# Editing a minibinder against a dinitrogenase iron-molybdenum cofactor biosynthesis domain

How do you cover hydrophobic side chains when acidic loops lie right beside them? Nonpolar groups benefit from being shielded from water, whereas a carboxylate is costly to bury without a partner. That is the problem at this site on the target, a bacterial dinitrogenase iron-molybdenum cofactor biosynthesis domain-containing protein.

Target sequence: MILIPVELDEKTIAKGFRKAPMFVFIDPDTGIVVQENHFKKDKSALFFENFQKYDVDTLYVKGLGYKTYLKLQELGIKVSLIPEDVEFYTYIDPNELILLTDDNAEIYCTMGHHNKEDK

Starting minibinder, 80 residues: QRPLTEADLRENPQLLVAIYMLVPNIPPDTPEFEERARRIAEVQLRLAGLLSPEAVDLVVRQAREDLRAFAAARAARRAQ

The two are predicted to dock like this:
């Protein structure tokens, strides 16, 4: 199941992850479903305790903090960066994303205009 | 019950986007693509209340054409 954080309009890609107001879930059995992020006010540990109850294996985001990346890696979740010029999740080209790896994640998680942890 | 149109696809981009997201590395001209894309299209069309064999055919055909066009555009950019 793929997760994409979005804004309240359920279309605009959020700049971060944990504090995004809405989540788009993409799954072959349920299709595309948009839900409120019920955990957006939780501290990191509680957020991830609840988050791992989702069956998410892949995250597409504009940005996130390096510590958040390390936690996602621990959970076996692949993370890819969406180009800054892609405004809506329906315009994402999966072949143009940057997969975060141990070799590049620290650089990419600190490059943008986003906060390290929550964007 | 009315026939799905190309305009309906533009108004419901999620019908195509789910295929792009869930079958990203399967060549669009293969039976494996057809099988997976049809299952995804059926789920999305059911959610939209637009499910029919004709609608599934349209969605899968349009997704295949779009994926071919995306690949051609990427190839053209790399050749510059």
């Amino acid at each position: 199941m793929i997760l994409i954080p979005v804004e309240l309009d359920e279309k605009t890609i959020a700049k971060g992850f944990r504090k995004a107001p809405m989540f788009v879930f993409i799954d072959p059995d349920t299709g595309i479903v948009v839900q409120e992020n019920h955990f957006k006010k939780d501290k990191s540990a509680l957020f991830f305790e609840n988050f791992q109850k989702y069956d998410v294996d892949t995250l597409y985001v504009k940005g996130l903090g390096y510590k958040t990346y390390l936690k996602l890696q621990e959970l076996g979740i692949k993370v890819s960066l969406i180009p800054e010029d892609v405004e809506f999740y329906t315009y994402i080209d999966p072949n143009e994303l940057i997969l975060l790896t141990d070799d590049n994640a620290e650089i990419y998680c600190t490059m943008g205009h986003h906060n390290k942890e929550d964007k | 019950q009315r026939p799905l149109t190309e305009a309906d696809l533009r108004e419901n981009p999620q019908l195509l986007v789910a295929i792009y997201m869930l079958v990203p590395n399967i060549p669009p001209d293969t039976p494996e693509f057809e099988e997976r894309a049809r299952r995804i299209a059926e789920v999305q069309l059911r959610l939209a209340g637009l499910l029919s064999p004709e609608a599934v055919d349209l969605v899968v055909r349009q997704a295949r054409e779009d994926l071919r066009a995306f690949a051609a555009a990427r190839a053209a950019r790399r050749a510059q």

All structures and outcomes here are computed predictions, not laboratory measurements. Each round edits the best design so far, which I call the template. Edits always refer to binder positions.

## Round 1: F70R

Binder Phe70, in helix 4, has no steady contact with the target. Relative to the starting design, F70R makes the predicted interaction stronger.

Arg70 only brushes target Thr90, Ile92 and Asp93, and binder Gln44 stops packing against target Ile32. A positive charge near the acidic Asp93 plausibly helps even without close contact. This variant becomes the template.

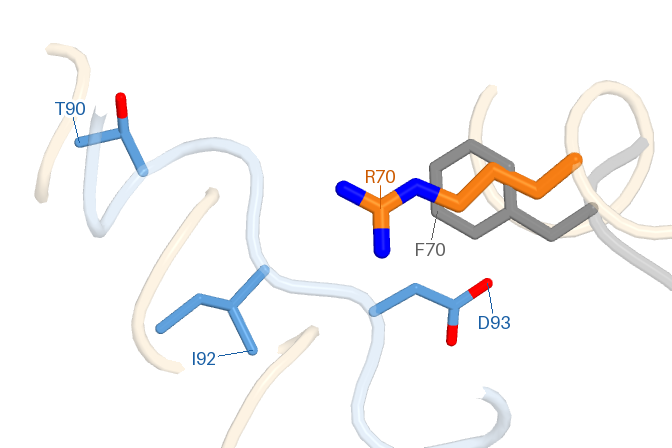
F70R beside target Thr90, Ile92 and Asp93, with the old side chain gray, the new one orange and target residues blue. Here and below, any dashes link polar atoms that lie close in one sampled model; some don't hold up in repeat predictions, and the text doesn't count them.

## Round 2: A18W+M21K

In helix 2, Ala18 rests on target Ile32, and Met21 on target Ile26, Tyr60 and Ile92. One would expect the A18W+M21K variant to bind far more weakly than the template.

No reliable bound arrangement emerges. Tryptophan may be too bulky, and lysine would bring charge into a hydrophobic patch. Either could be responsible, and both are dropped.

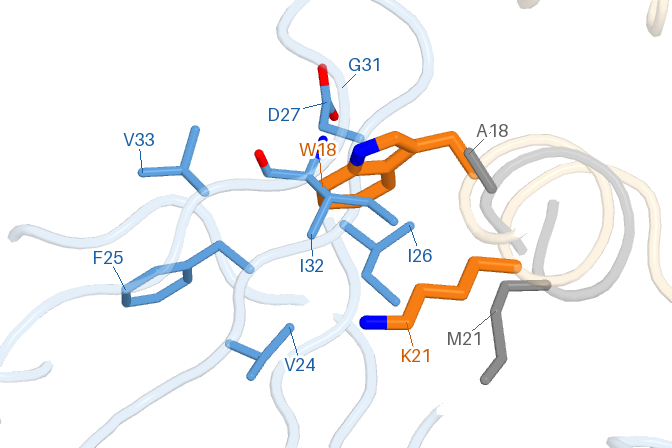
A18W+M21K laid onto the earlier design's pose, near target Phe25, Ile26 and Ile32.

## Round 3: Q14D+V43I+A72E

Gln14 in helix 2 touches target Ile32, Val43 in helix 3 touches target Thr30, and Ala72 in helix 4 has no steady partner. Q14D+V43I+A72E likely makes the design a looser binder than the template.

Asp14 keeps its contact and adds a hydrogen bond to target Tyr89, Ile43 shifts to target Asp29, and Glu72 stays unengaged. Binder Met21 also reaches target Pro94. These contacts do not explain the setback, and the template stands.

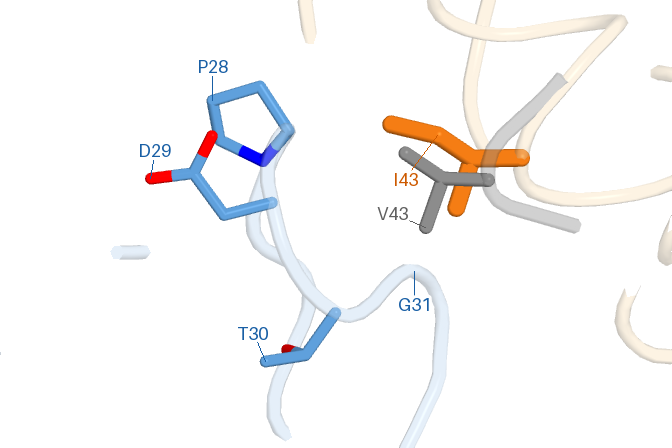
V43I beside target Pro28, Asp29, Thr30 and Gly31.

## Round 4: M21R+L22H+R74L

Met21 covers target Ile26, Tyr60 and Ile92, while its neighbor Leu22 lies along target Ile26, Asp27 and Pro28. Arg74 in helix 4 forms a salt bridge with target Asp93. Relative to the template, M21R+L22H+R74L makes the modelled interaction much weaker.

The binder cannot be placed with confidence. Two hydrophobic contact residues turn polar and a bridging charge disappears, so there are several plausible causes. None of the edits is kept.

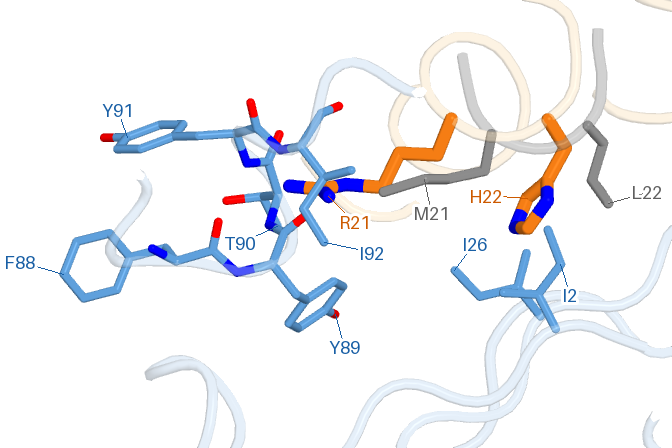
M21R+L22H laid onto the earlier design's pose, near target Ile26, Tyr89 and Ile92.

## Round 5: A18Q+R74M

Ala18 sits against target Ile32, and Arg74 pairs with target Asp93. One would expect the A18Q+R74M variant to bind much more weakly than the template.

Its position on the target is uncertain. Both substitutions of Ala18 so far enlarge it, which suggests limited room, although losing the charge at 74 could also contribute. The template is unchanged.

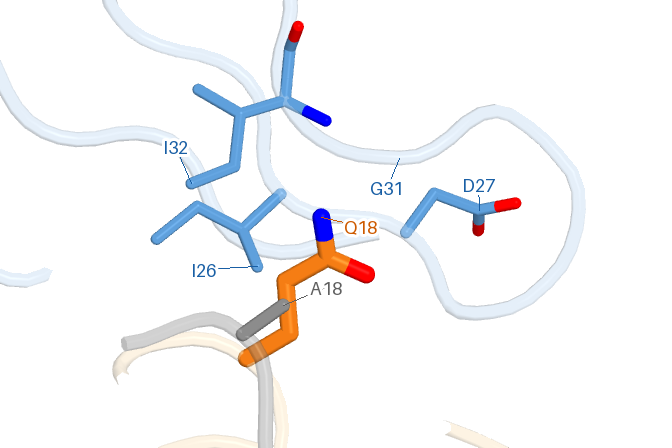
A18Q near target Ile26, Asp27, Gly31 and Ile32.

## Round 6: V17D+Q44N+R70I

Val17 in helix 2 contacts target Ile32 and Thr90. Gln44 in helix 3 meets target Gly31 and hydrogen-bonds to the Ile32 backbone, while binder Arg70 grazes target Thr90, Ile92 and Asp93. V17D+Q44N+R70I likely makes a far looser binder than the template.

There is no dependable complex to inspect. Aspartate may be costly to bury, asparagine may be too short for the hydrogen bond, and isoleucine removes the charge introduced in round 1. All three are discarded.

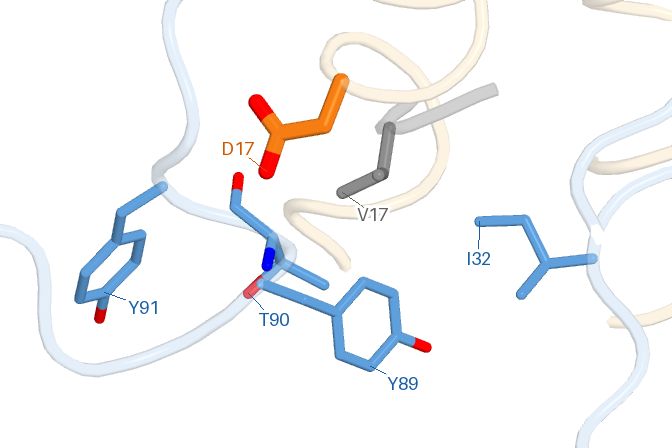
V17D near target Ile32, Tyr89, Thr90 and Tyr91.

## Round 7: Q14E

Gln14 leans on target Ile32. Relative to the template, Q14E makes the computed interaction stronger.

Glu14 lightly touches target Ile32 and Tyr89, and binder Met21 gains contact with target Pro94. Helix 2 may settle differently, but round 3 shows that same gain, so it is an incomplete explanation. The extra edits in that round also prevent a clean comparison of aspartate with glutamate. Q14E is carried forward.

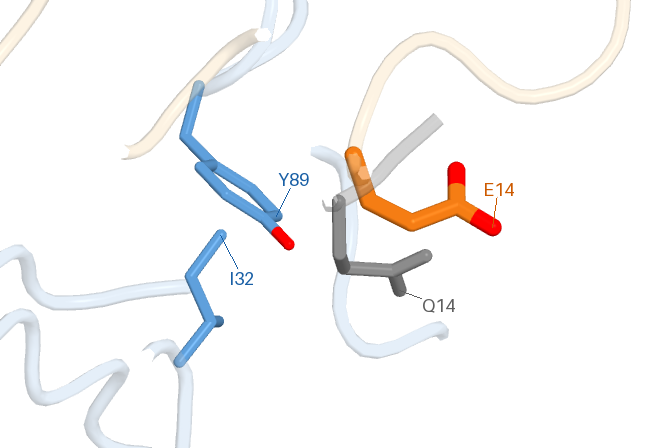
Q14E beside target Ile32 and Tyr89.

## Round 8: L47R

Leu47 in helix 3 just reaches target Thr30 and Gly31. One would expect the L47R variant to bind about as tightly as the template.

Arg47 hydrogen-bonds to the backbone of target Thr30. At the edge of an interface, such a bond may simply replace one to water, for little net gain. Leu47 stays for now.

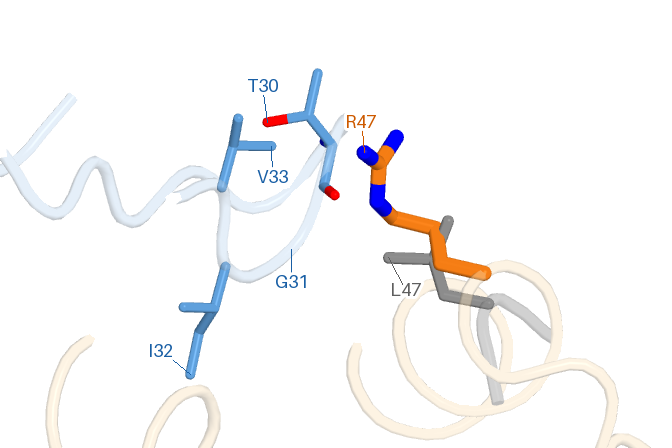
L47R beside target Thr30, Gly31, Ile32 and Val33.

## Round 9: Y20L+R74N

Tyr20 in helix 2 grazes target Pro94. Arg74 bridges to target Asp93 and lies against Asn95 and Glu96. Y20L+R74N likely leaves the binder neither tighter nor looser than the template.

Leu20 still grazes Pro94, and Asn74 only skims target Asp93 and Glu96. A hydrogen bond to target Asn95 passes from the binder's Pro24 backbone to its Asn25, and binder Ile40 meets target Pro28. These shifts may offset the lost salt bridge, which appears dispensable here. Neither edit is adopted.

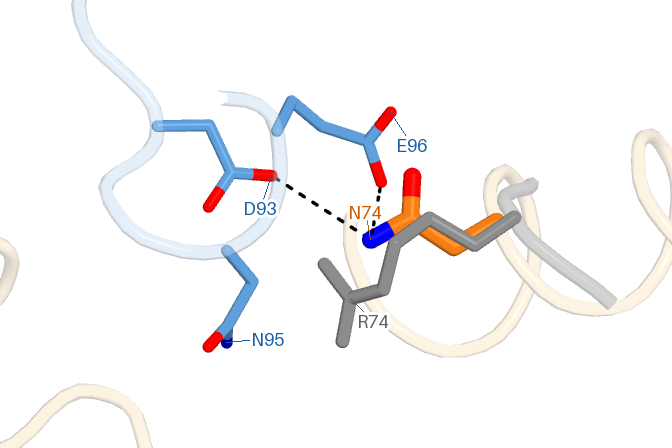
R74N near target Asp93, Asn95 and Glu96.

## Round 10: N25T

Asn25, in the loop after helix 2, has marginal contact with target Asn95. Relative to the template, N25T makes the predicted interaction neither stronger nor weaker.

Thr25 keeps the same light touch, so either small polar residue seems adequate. The template retains Asn25.

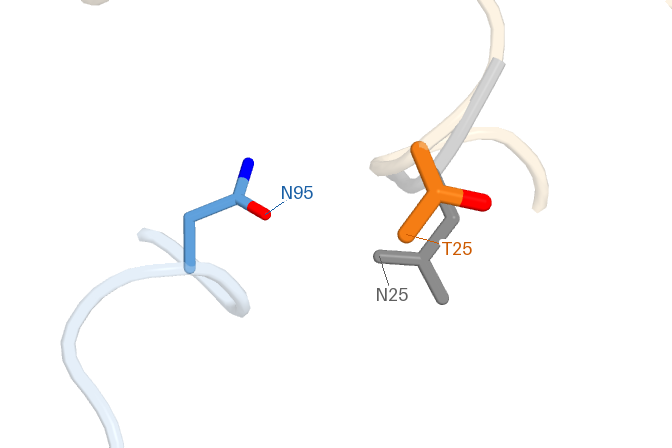
N25T beside target Asn95.

## Round 11: V17S+T30S+L47R

Val17 now packs against target Ile32, Tyr89 and Thr90. The binder's own Thr30, in a loop, has no steady target contact, and Leu47 brushes target Thr30 and Gly31. One would expect the V17S+T30S+L47R variant to bind roughly as tightly as the template.

Ser17 contacts only target Thr90, Ser30 remains unengaged, and Arg47 skims target Thr30, Ile32 and Val33. Position 17 apparently tolerates a small, neutral polar residue. The template stays as it is.

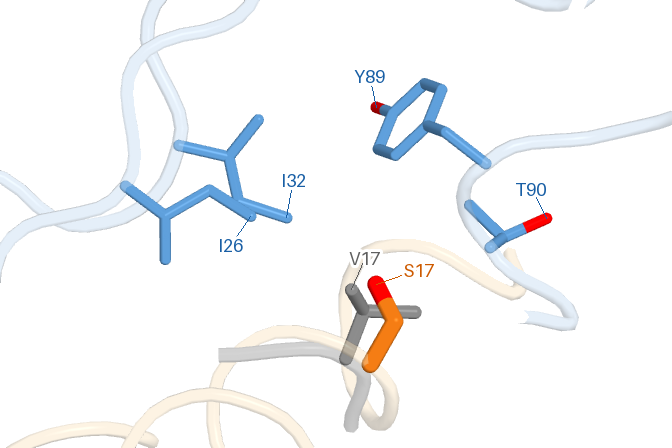
V17S near target Ile26, Ile32, Tyr89 and Thr90.

## Round 12: Q1P+M21F+V23L

Gln1 and Val23 are loop residues without steady target contacts, whereas Met21 touches target Ile26, Tyr60, Ile92 and Pro94. Q1P+M21F+V23L likely makes a tighter binder than the template.

Phe21 keeps those partners and adds target Ile4 and Tyr89, while Pro1 and Leu23 stay out of contact. Binder Val17 loses target Ile32, and Arg70 loses a hydrogen bond to the target's Ile92 backbone. Fuller coverage of the hydrophobic patch by the ring is the likeliest reason, though M21F is not tested alone. All three edits enter the template.

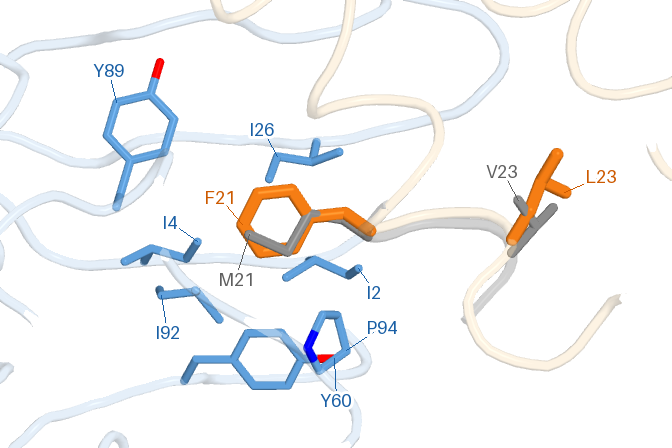
M21F+V23L with target Ile4, Ile26, Tyr60, Tyr89, Ile92 and Pro94.

## Round 13: V17S+L47R

In this template, Val17 contacts only target Thr90, and Leu47 grazes target Thr30. V17S+L47R makes the modelled interaction stronger.

Ser17 stays against Thr90 and hydrogen-bonds to its backbone, while Arg47 skims target Thr30, Ile32 and Val33. Why the difference from round 11? With Phe21 present, valine has less packing to give up, so a hydroxyl may be a better trade. Neither edit is isolated on this template, and both are kept.

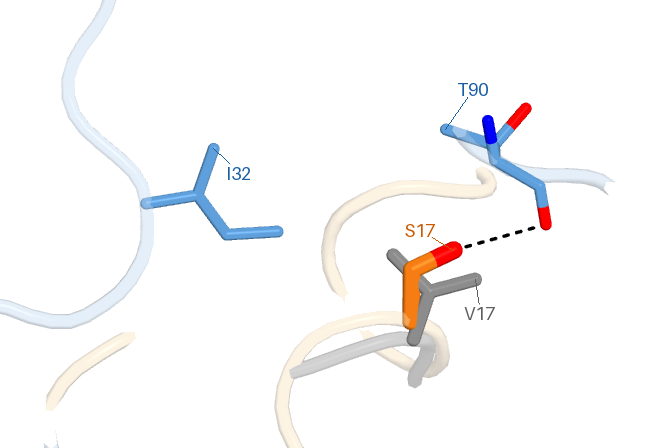
V17S beside target Ile32 and Thr90.

## Round 14: R70Y

Arg70 now lies against target Asp93 and forms a salt bridge with it. One would expect the R70Y variant to bind far more weakly than the template.

Tyr70 hardly reaches Asp93. As in round 1, arginine outperforms an aromatic residue in a single-edit comparison, which points to charge pairing as this position's job. Arg70 stays.

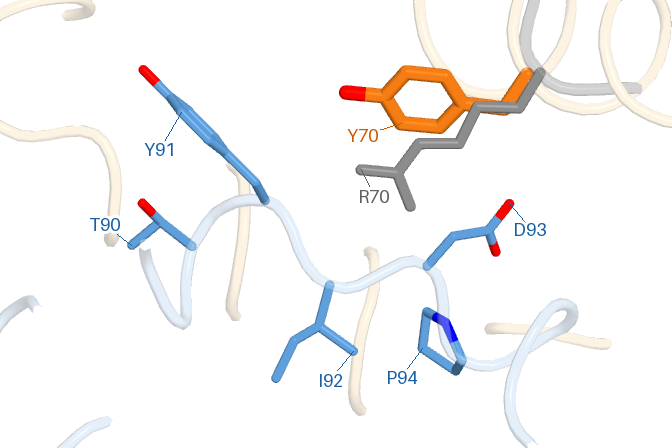
R70Y near target Thr90, Ile92, Asp93 and Pro94.

## Round 15: P1Q+P13E+F21I

Pro1 has no steady partner, Pro13 in helix 2 rests on target Thr90, and Phe21 spans target Ile4, Ile26, Tyr60, Tyr89 and Ile92. P1Q+P13E+F21I likely makes a looser binder than the template.

Gln1 stays unengaged. Glu13 gains a salt bridge to target Lys11 and hydrogen bonds to Thr90 and Tyr91. However, Ile21 reaches only target Ile26, and binder Arg70 loses its salt bridge. Those losses probably outweigh the new polar contacts, and the edits are dropped.

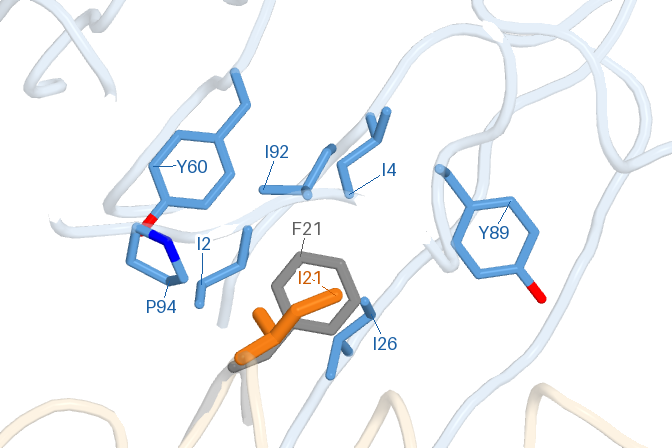
F21I among target Ile4, Ile26, Tyr60, Tyr89 and Ile92.

## Round 16: T30S+L50R

Binder Thr30 and Leu50 are loop residues with no steady target contact. Relative to the template, T30S+L50R makes the predicted interaction stronger.

Neither new side chain engages the target, so contacts offer no explanation. Longer-range attraction between Arg50 and the acidic site, or altered loop preferences, are possibilities. Both edits are carried forward.

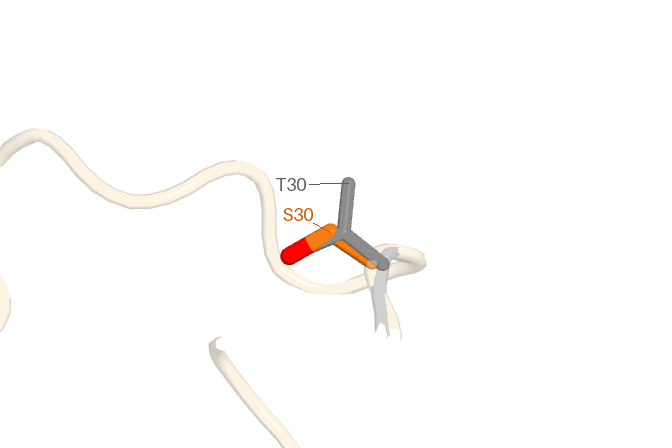
T30S on the binder, with no target residue close enough to be drawn.

## Round 17: L22I+R47H+R74Y

Leu22 lies along target Ile26, Asp27 and Pro28, and Arg47 skims target Thr30, Ile32 and Val33. Arg74 forms salt bridges with target Asp93 and Glu96 and touches Asn95. One would expect the L22I+R47H+R74Y variant to bind more weakly than the template.

Ile22 keeps the same partners. Hydrogen bonds form from His47 to the target's Thr30 backbone, Tyr74 to target Asp93, Ser17 to the target's Thr90 backbone, and Asn25 to target Asn95. They may not repay the lost salt bridges, although round 9 shows Arg74 can be replaced in another setting. Isoleucine may also suit the helix less well. The template stands.

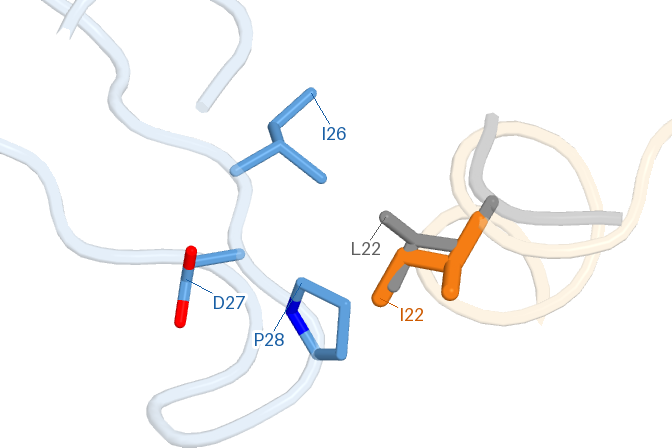
L22I beside target Ile26, Asp27 and Pro28.

## The resulting design

The best design is the one from round 16, predicted to bind far better than the start. It carries Q1P+Q14E+V17S+M21F+V23L+T30S+L47R+L50R+F70R, and its interface is modelled with confidence.

Final sequence: PRPLTEADLRENPELLSAIYFLLPNIPPDSPEFEERARRIAEVQLRRAGRLSPEAVDLVVRQAREDLRARAAARAARRAQ

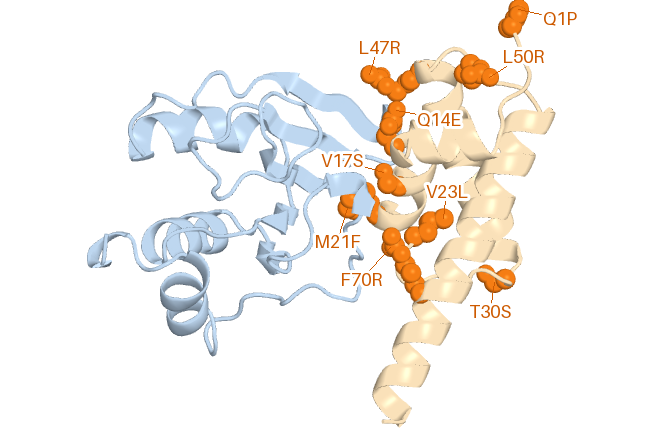
The whole final complex, with the target pale blue, the binder pale orange and side chains that differ from the start as orange spheres.

## What this target wants from a binder

The predictions favor a hydrophobic center on helix 2: phenylalanine at 21 across target Ile4, Ile26, Tyr60, Tyr89 and Ile92, a small alanine at 18 against target Ile32, and leucine at 22 along target Ile26 to Pro28. Nearby, they prefer glutamate to glutamine at 14, and favor serine at 17 together with arginine at 47 once Phe21 is present. Binder Pro13, Pro24 and Val43 supply surrounding contacts, and Gln44 hydrogen-bonds to the target's Ile32 backbone, though none of these is tested alone.

They also favor positive charge on helix 4, facing target Asp93 and Glu96. Binder Arg70 has the clearest support. Arg74 and Arg77 add salt bridges, with Arg74 sometimes replaceable.

The predictions argue against an aromatic residue at 70. Less certainly, because the edits come in groups, they disfavor bulk at 18, negative charge at 17, and positive charge or isoleucine at 21. Above all, they discourage trading the central hydrophobic packing or the Arg70 salt bridge for extra hydrogen bonds at the rim.